# Substitutions in a nanobody against an Enterococcus cold-shock protein

The starting design is a nanobody that sits across a loop of an Enterococcus cold-shock protein. All structures are computed, and each outcome rests on a prediction model's assessment of the interface, with nothing measured.

Target: MEGTVKSFNEKGGYGFLVNDHKQDMFVYQEDIVLPLDKVLLVGQRVSYEVVTNQKGQQKAIHVKVIN

Starting design: EVQLLESGGGEVQPGGSLRLSCAASGFTISDYRLSWYRQAPGKQREWVSTINRRGDSAYAESVKGRFTISRDNAKNTLYLQMSSLRAEDTAVYYCAAREYRRIGGGTRTRRGKIYWGQGTLVTVKP

Folding the sequences together gives this model.
């Protein structure tokens, strides 16, 4: 799946992506794979996978910057 | 107190393989983002690979398909398996670690410090 970084809180270690259907997707820092000196920036395009827990809550994993 | 110690470098023929190790002490590697970087003579340090807490990995384009990052949490050690080595892979290789930000418990202002190892030299002979 692809989306755009909507926000990222470095201190809290979480953020939101928005997909091409304008749906928000939660992401934790631990589920992002970047060089140590890079961070997600608002407006970046990313690839990701969605996982759903037993309560139906979703998050993005395997998040990588694409472009 | 935090230390990273690389080993496994050496001389190798083109097409050969090496496995680098990075033993960590003073912290638990599963709490950190872990990467390999390299620096060839006269060049800037460049990113090689990262493994995250979940075990997902990413690679610089120049090494994709030839290098594999992995870790052993029980041994507190990060690895880089290198194969199909080429002359342009000659460099000092550094492991690096950076603490994850914690929700509700953030102790750092913006981001944690990057800890670096001393480096291990890999020479791919012509």
């Amino acid at each position: 799946m692809e989306g755009t970084v909507k926000s990222f809180n470095e201190k809290g270690g979480y953020g939101f992506l928005v997909n091409d259907h304008k749906q928000d997707m939660f992401v934790y820092q631990e589920d992002i794979v970047l060089p140590l000196d890079k961070v997600l920036l608002v407006g970046q395009r990313v690839s990701y996978e969605v996982v759903t827990n037993q309560k139906g809550q979703q998050k993005a994993i395997h998040v990588k910057v694409i472009n | 107190e935090v230390q990273l110690l690389e080993s496994g470098g050496g001389e190798v023929q083109p097409g050969g393989s090496l496995r680098l190790s990075c033993a960590a002490s003073g912290f638990t590697i599963s709490d950190y983002r872990l990467s390999w970087y390299r620096q060839a003579p006269g060049k800037q340090r460049e990113w090689v690979s990262t493994i995250n807490r979940r075990g997902d990995s990413a690679y610089a384009e120049s090494v994709k398909g030839r290098f594999t990052i992995s870790r052993d949490n029980a041994k507190n050690t990060l690895y880089l398996q290198m194969s199909s080595l080429r002359a342009e892979d000659t460099a000092v290789y550094y492991c690096a670690a950076r603490e994850y930000r914690r929700i509700g418990g953030g102790t750092r202002t913006r981001r944690g410090k990057i800890y670096w190892g001393q480096g291990t030299l890999v020479t791919v002979k012509p």

Residues are numbered sequentially along each chain, without an antibody numbering scheme. The target loop presents a hydrophobic stretch, V33 to L36, between acidic E30 and D31 on one side and D37 on the other. Binder S35, R98 and I114 surround target L36, while binder W47 meets target P35, and binder T50, N52 and A58 cover target V33. Binder Y37, T50 and R98 hydrogen-bond to the loop's backbone, and binder R53 and R54 form salt bridges with target E30 and D31.

Each mutant alters the incumbent, the best binder design so far.

## 1. R98Y

Binder R98, in CDR3, lies against target L36 and hydrogen-bonds to its backbone. With tyrosine, the modelled interface deteriorates sharply. No reliable pose emerges, but a rigid ring probably cannot reproduce arginine's combination of flexible packing and hydrogen bonding.

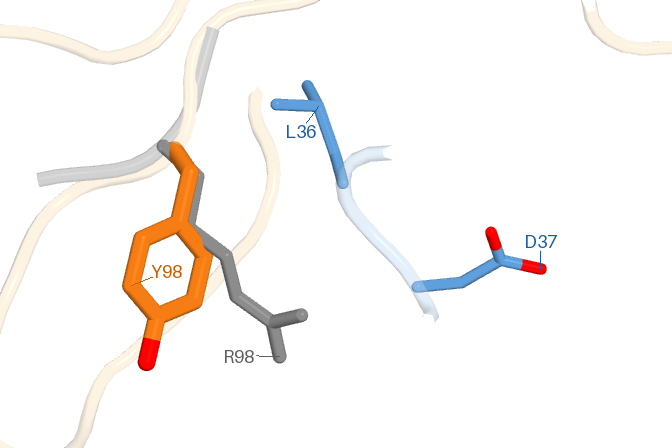
R98Y overlaid on the incumbent's pose, with the old side chain gray, the new one orange and target L36 and D37 blue. The close-ups each come from a single predicted structure, whose polar contacts are dashed; the text goes by what most predictions agree on, which may be fewer bonds.

## 2. A58K

Lysine replaces a CDR2 alanine whose methyl group rests on target V33. The mutant ranks far lower, and its placement is uncertain. A long, charged side chain plausibly fits badly at this close hydrophobic contact.

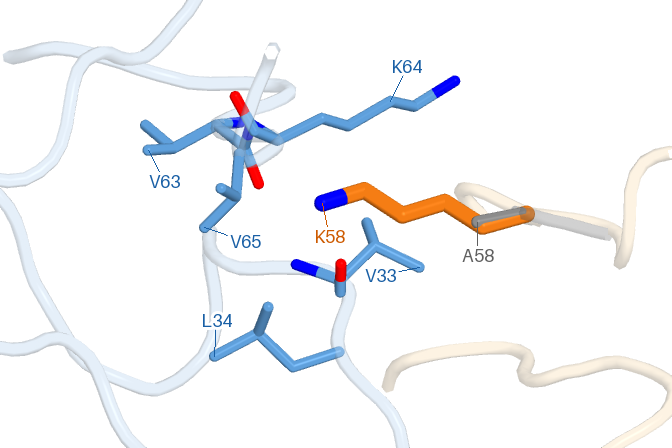
A58K overlaid on the incumbent's pose, near target V33, L34 and K64.

## 3. N52Y

Binder N52, also in CDR2, touches the same target valine. Tyrosine here ranks far lower. The model cannot place the binder confidently, so crowding by the ring is only a possible explanation.

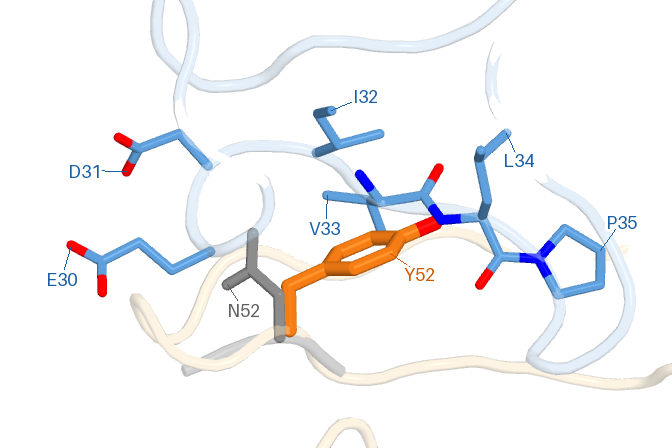
N52Y overlaid on the incumbent's pose, beside target E30 to P35.

## 4. A97R/R102K

In CDR3, binder A97 grazes target L36, and binder R102 has no consistent partner. The modelled interface deteriorates greatly, leaving no dependable pose. A bulky charge near the leucine may be responsible, but the two substitutions cannot be separated.

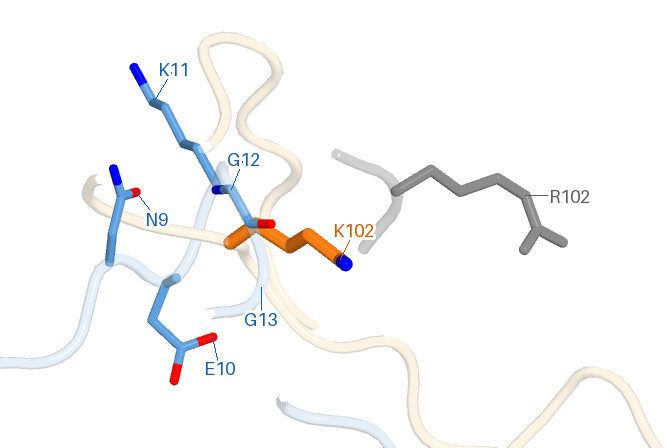
R102K overlaid on the incumbent's pose, near target N9 to G13.

## 5. A97L

The same alanine, at the fringe of target L36, becomes leucine. The ranking is essentially unchanged, and the starting design remains the incumbent. Leucine also only brushes L36, while binder I114 loses its contact with target D37. The extra hydrophobic bulk seems tolerated but unused.

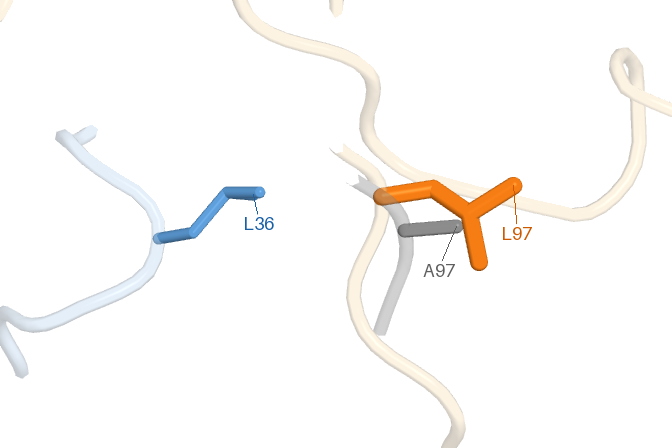
A97L beside target L36.

## 6. R33V

Binder R33, in CDR1, skims target Q29, P35, L36 and K38. With valine the modelled interface improves, and this mutant becomes the incumbent. The valine packs against target L36; binder R102 gains a salt bridge to target E30, while binder N52 leaves target V33. A compact nonpolar group probably suits the leucine better than a long, charged one.

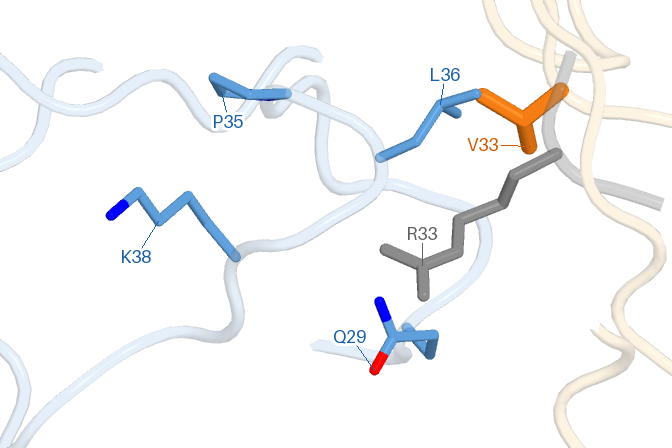
R33V among target Q29, P35, L36 and K38.

## 7. A96M

Binder A96, at the base of CDR3, scarcely reaches target L36. The methionine mutant ranks far lower. Its new side chain contacts target D37, but the binder adopts a different pose, suggesting that the original arrangement cannot accommodate it.

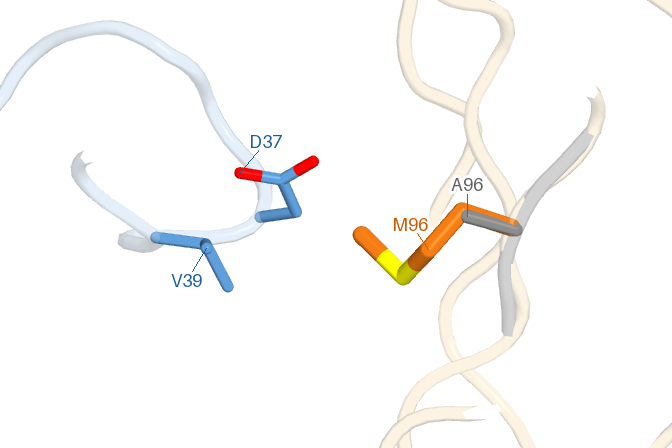
A96M near target D37 and V39, with the old binder overlaid on the mutant's pose.

## 8. T109Q

Binder T109, in CDR3, shares a backbone-to-backbone hydrogen bond with target K11. Glutamine ranks higher and is carried forward. The backbone bond moves to target G12, and the residue now lies against target G13 and Q29. Its longer reach likely supplies the added packing.

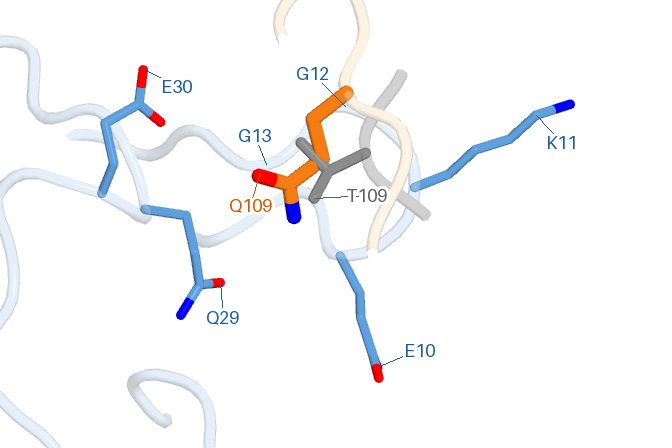
T109Q near target K11, G12, G13 and Q29.

## 9. R54W

In CDR2, binder R54 pairs with target D31 and touches I61, close to the target's positive K59. Tryptophan improves the modelled interface and joins the incumbent. It hydrogen-bonds to D31 and covers target D31, I61 and H62. Elsewhere, binder V33 gains contact with target E30, and binder Y37 with target L36 and D37. Broader packing and less charge repulsion probably outweigh the lost salt bridge.

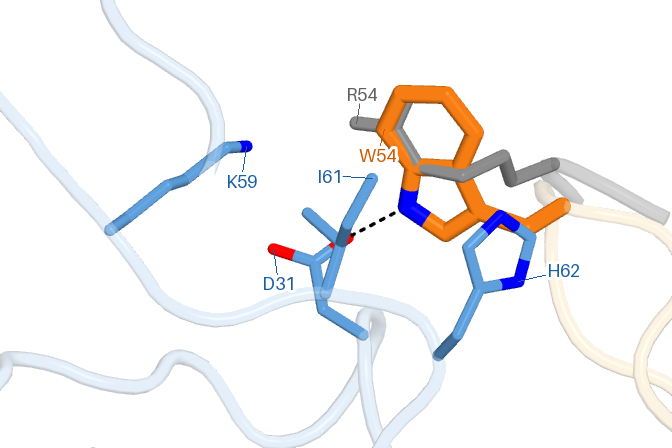
R54W with target D31, K59, I61 and H62.

## 10. N52H

Binder N52 now touches target I32 and hydrogen-bonds to its backbone. With histidine, the modelled interface deteriorates sharply. The ring bonds to the backbone of target E30 instead and contacts target E30, D31 and V33. Binder R53 gains a salt bridge, but binder V33 and Y37 lose packing, and binder R102 approaches positive target K59. The ring may disturb the surrounding fit.

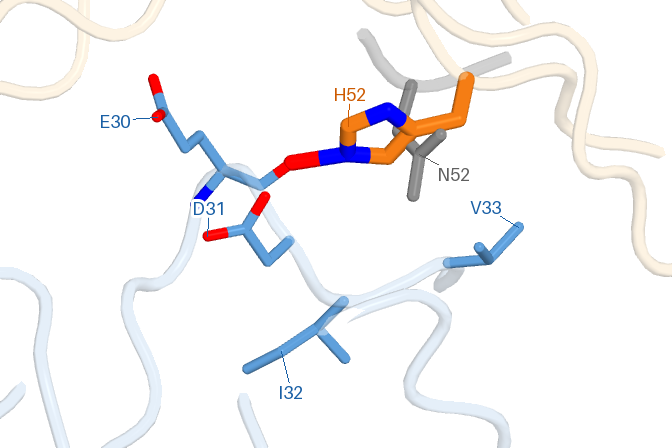
N52H beside target E30 to V33.

## 11. S57D/Y100N

Binder S57, in CDR2, lightly touches target V33 and K64; binder Y100, in CDR3, rests on target Q29 and E30. The double mutant ranks higher and becomes the incumbent. D57 hydrogen-bonds through its backbone to K64, and N100 keeps the E30 contact, although binder R102, T107 and Q109 lose hydrogen bonds. Aspartate may complement the nearby lysine, but neither substitution can be credited alone.

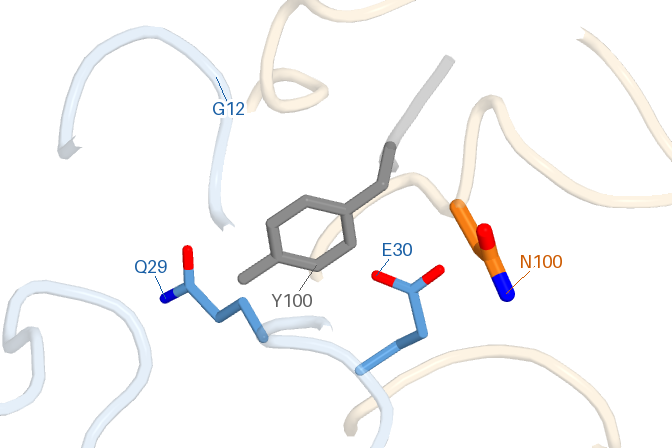
Y100N near target G12, Q29 and E30.

## 12. N100L

Leucine replaces binder N100, which lies against target E30. This mutant ranks lower. Leucine retains the contact, and binder Q109 and R111 even gain hydrogen bonds to the target backbone, so the contacts do not explain the decline. A polar group may simply be a better neighbour for glutamate.

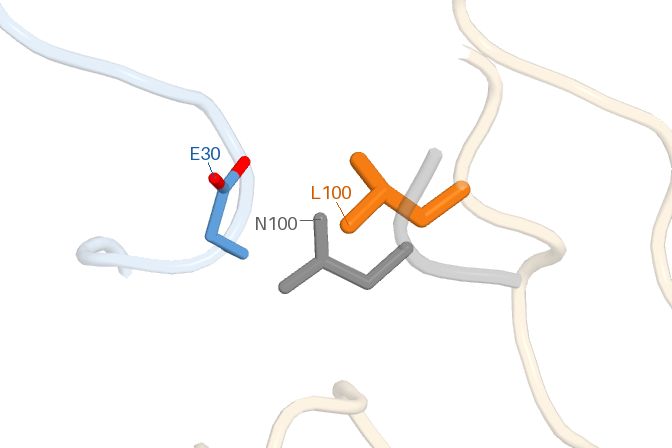
N100L beside target E30.

## 13. I29V/N100L

The same substitution beside target E30 is combined with shortening binder I29, a CDR1 residue without lasting target contact. The modelled interface deteriorates greatly. Binder V29 likewise finds no partner, L100 touches target Q29 and E30, and binder V33 loses its E30 contact. The steeper fall than with N100L alone suggests an indirect cost of I29V, perhaps through the shape of CDR1.

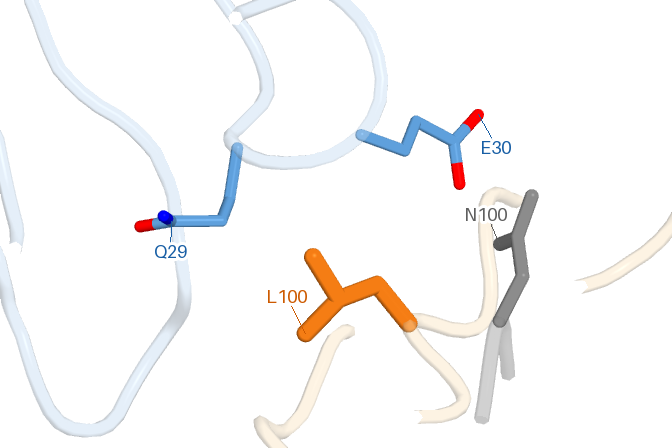
N100L beside target Q29 and E30.

## 14. N52Y/R102Q

Binder N52 bonds to the backbone of target I32. Binder R102 bonds to the backbone of target G12, rests on Y28 and pairs with E30. Replacing both sends the mutant far lower in rank. Tyrosine bonds to the target backbone at I32 and L34, while glutamine keeps only Y28. The pose shifts, and binder Y37 and T50 lose hydrogen bonds. Both ring bulk and the missing salt bridge may contribute.

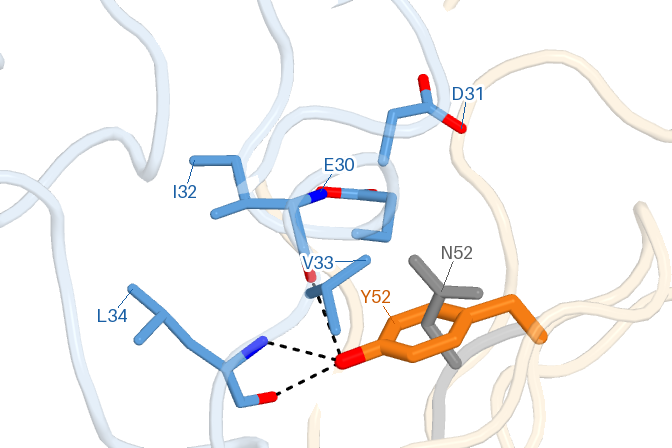
N52Y beside target E30 to L34.

## 15. I114R

Binder I114, late in CDR3, lies against target L36. Arginine makes the modelled interface deteriorate severely. It only grazes target L36 and D37, the pose shifts, and binder R111 loses contacts with target K11 and G13. The nearby acid apparently cannot compensate for lost hydrophobic packing.

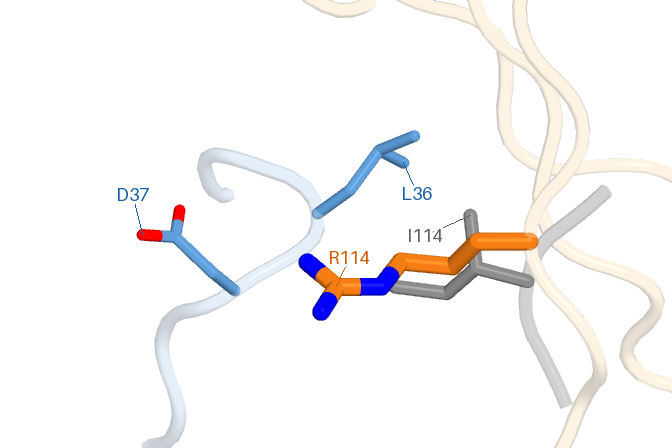
I114R near target L36 and D37.

## 16. N52Q/R102N

These substitutions lengthen the binder amide bonded to target I32 and remove the arginine engaging target G12, Y28 and E30. The mutant ranks far lower. Q52 touches target V33 without making the backbone bond, and N102 has no stable contact. Either loss could account for the result.

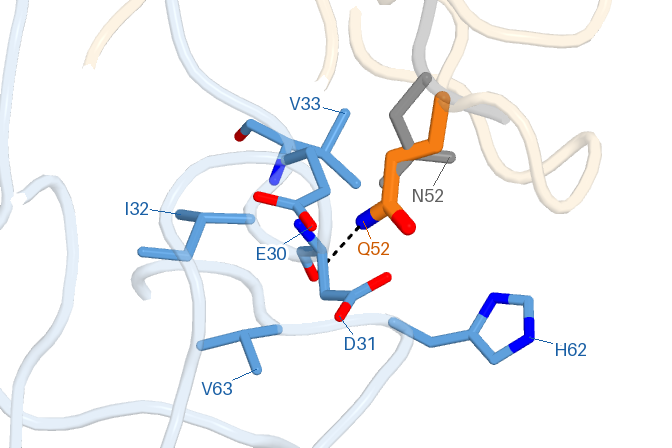
N52Q near target I32, V33 and H62.

## 17. T50M

Binder T50, in CDR2, contacts target V33 and L34 and hydrogen-bonds to the L34 backbone. Methionine ranks lower, leaving the incumbent in place. It keeps only the V33 contact, and binder N52, W54 and A58 also lose interactions. Threonine's small size and hydroxyl probably allow a closer fit.

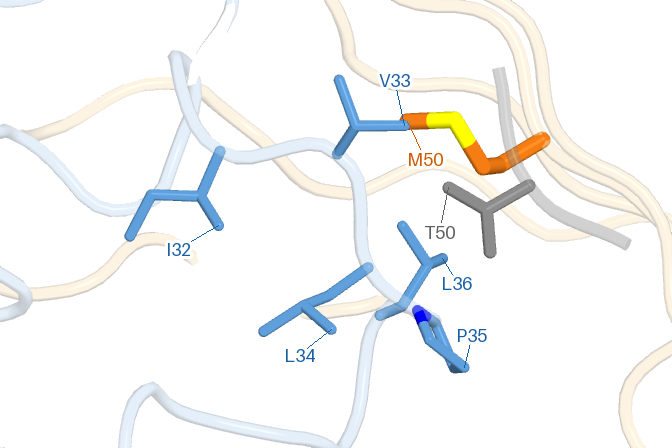
T50M beside target I32 to L36.

## What this target wants from a binder

The best design carries R33V/R54W/S57D/Y100N/T109Q. It ranks far higher than the start, and its interface is confidently predicted.

Final design: EVQLLESGGGEVQPGGSLRLSCAASGFTISDYVLSWYRQAPGKQREWVSTINRWGDDAYAESVKGRFTISRDNAKNTLYLQMSSLRAEDTAVYYCAARENRRIGGGTRQRRGKIYWGQGTLVTVKP

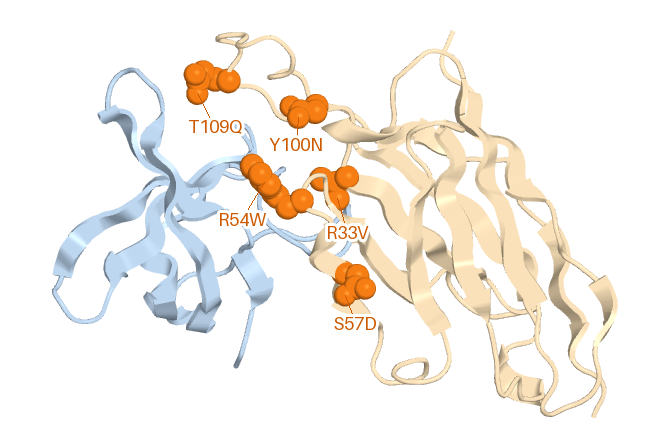
The final complex, with the target pale blue, the binder pale orange and side chains differing from the start as orange spheres.

The predictions favor close packing around the target's V33 to L36 stretch, together with hydrogen bonds to the loop's backbone. Nonpolar binder V33 and I114 flank target L36, binder W47 covers target P35, and small binder A58 fits against target V33. Binder Y37, T50, N52 and R98 provide the polar groups that reach the backbone.

Around this core, the predictions favor tryptophan at binder position 54, over target D31, I61 and H62, and asparagine over leucine at position 100. Binder R102 and R111 complement target E30 and E10. Glutamine at binder position 109 helps when introduced, although its contacts do not persist in the final model, and S57D is supported only together with Y100N.

The changes to avoid, by these predictions, are larger side chains at binder positions 50, 52, 58 and 96, arginine at 33 or 114, and tyrosine at 98. Shortening binder I29 or replacing R102 also looks risky, though each is tested only in combination. New contacts seem to count for little when they displace the binder from the central loop.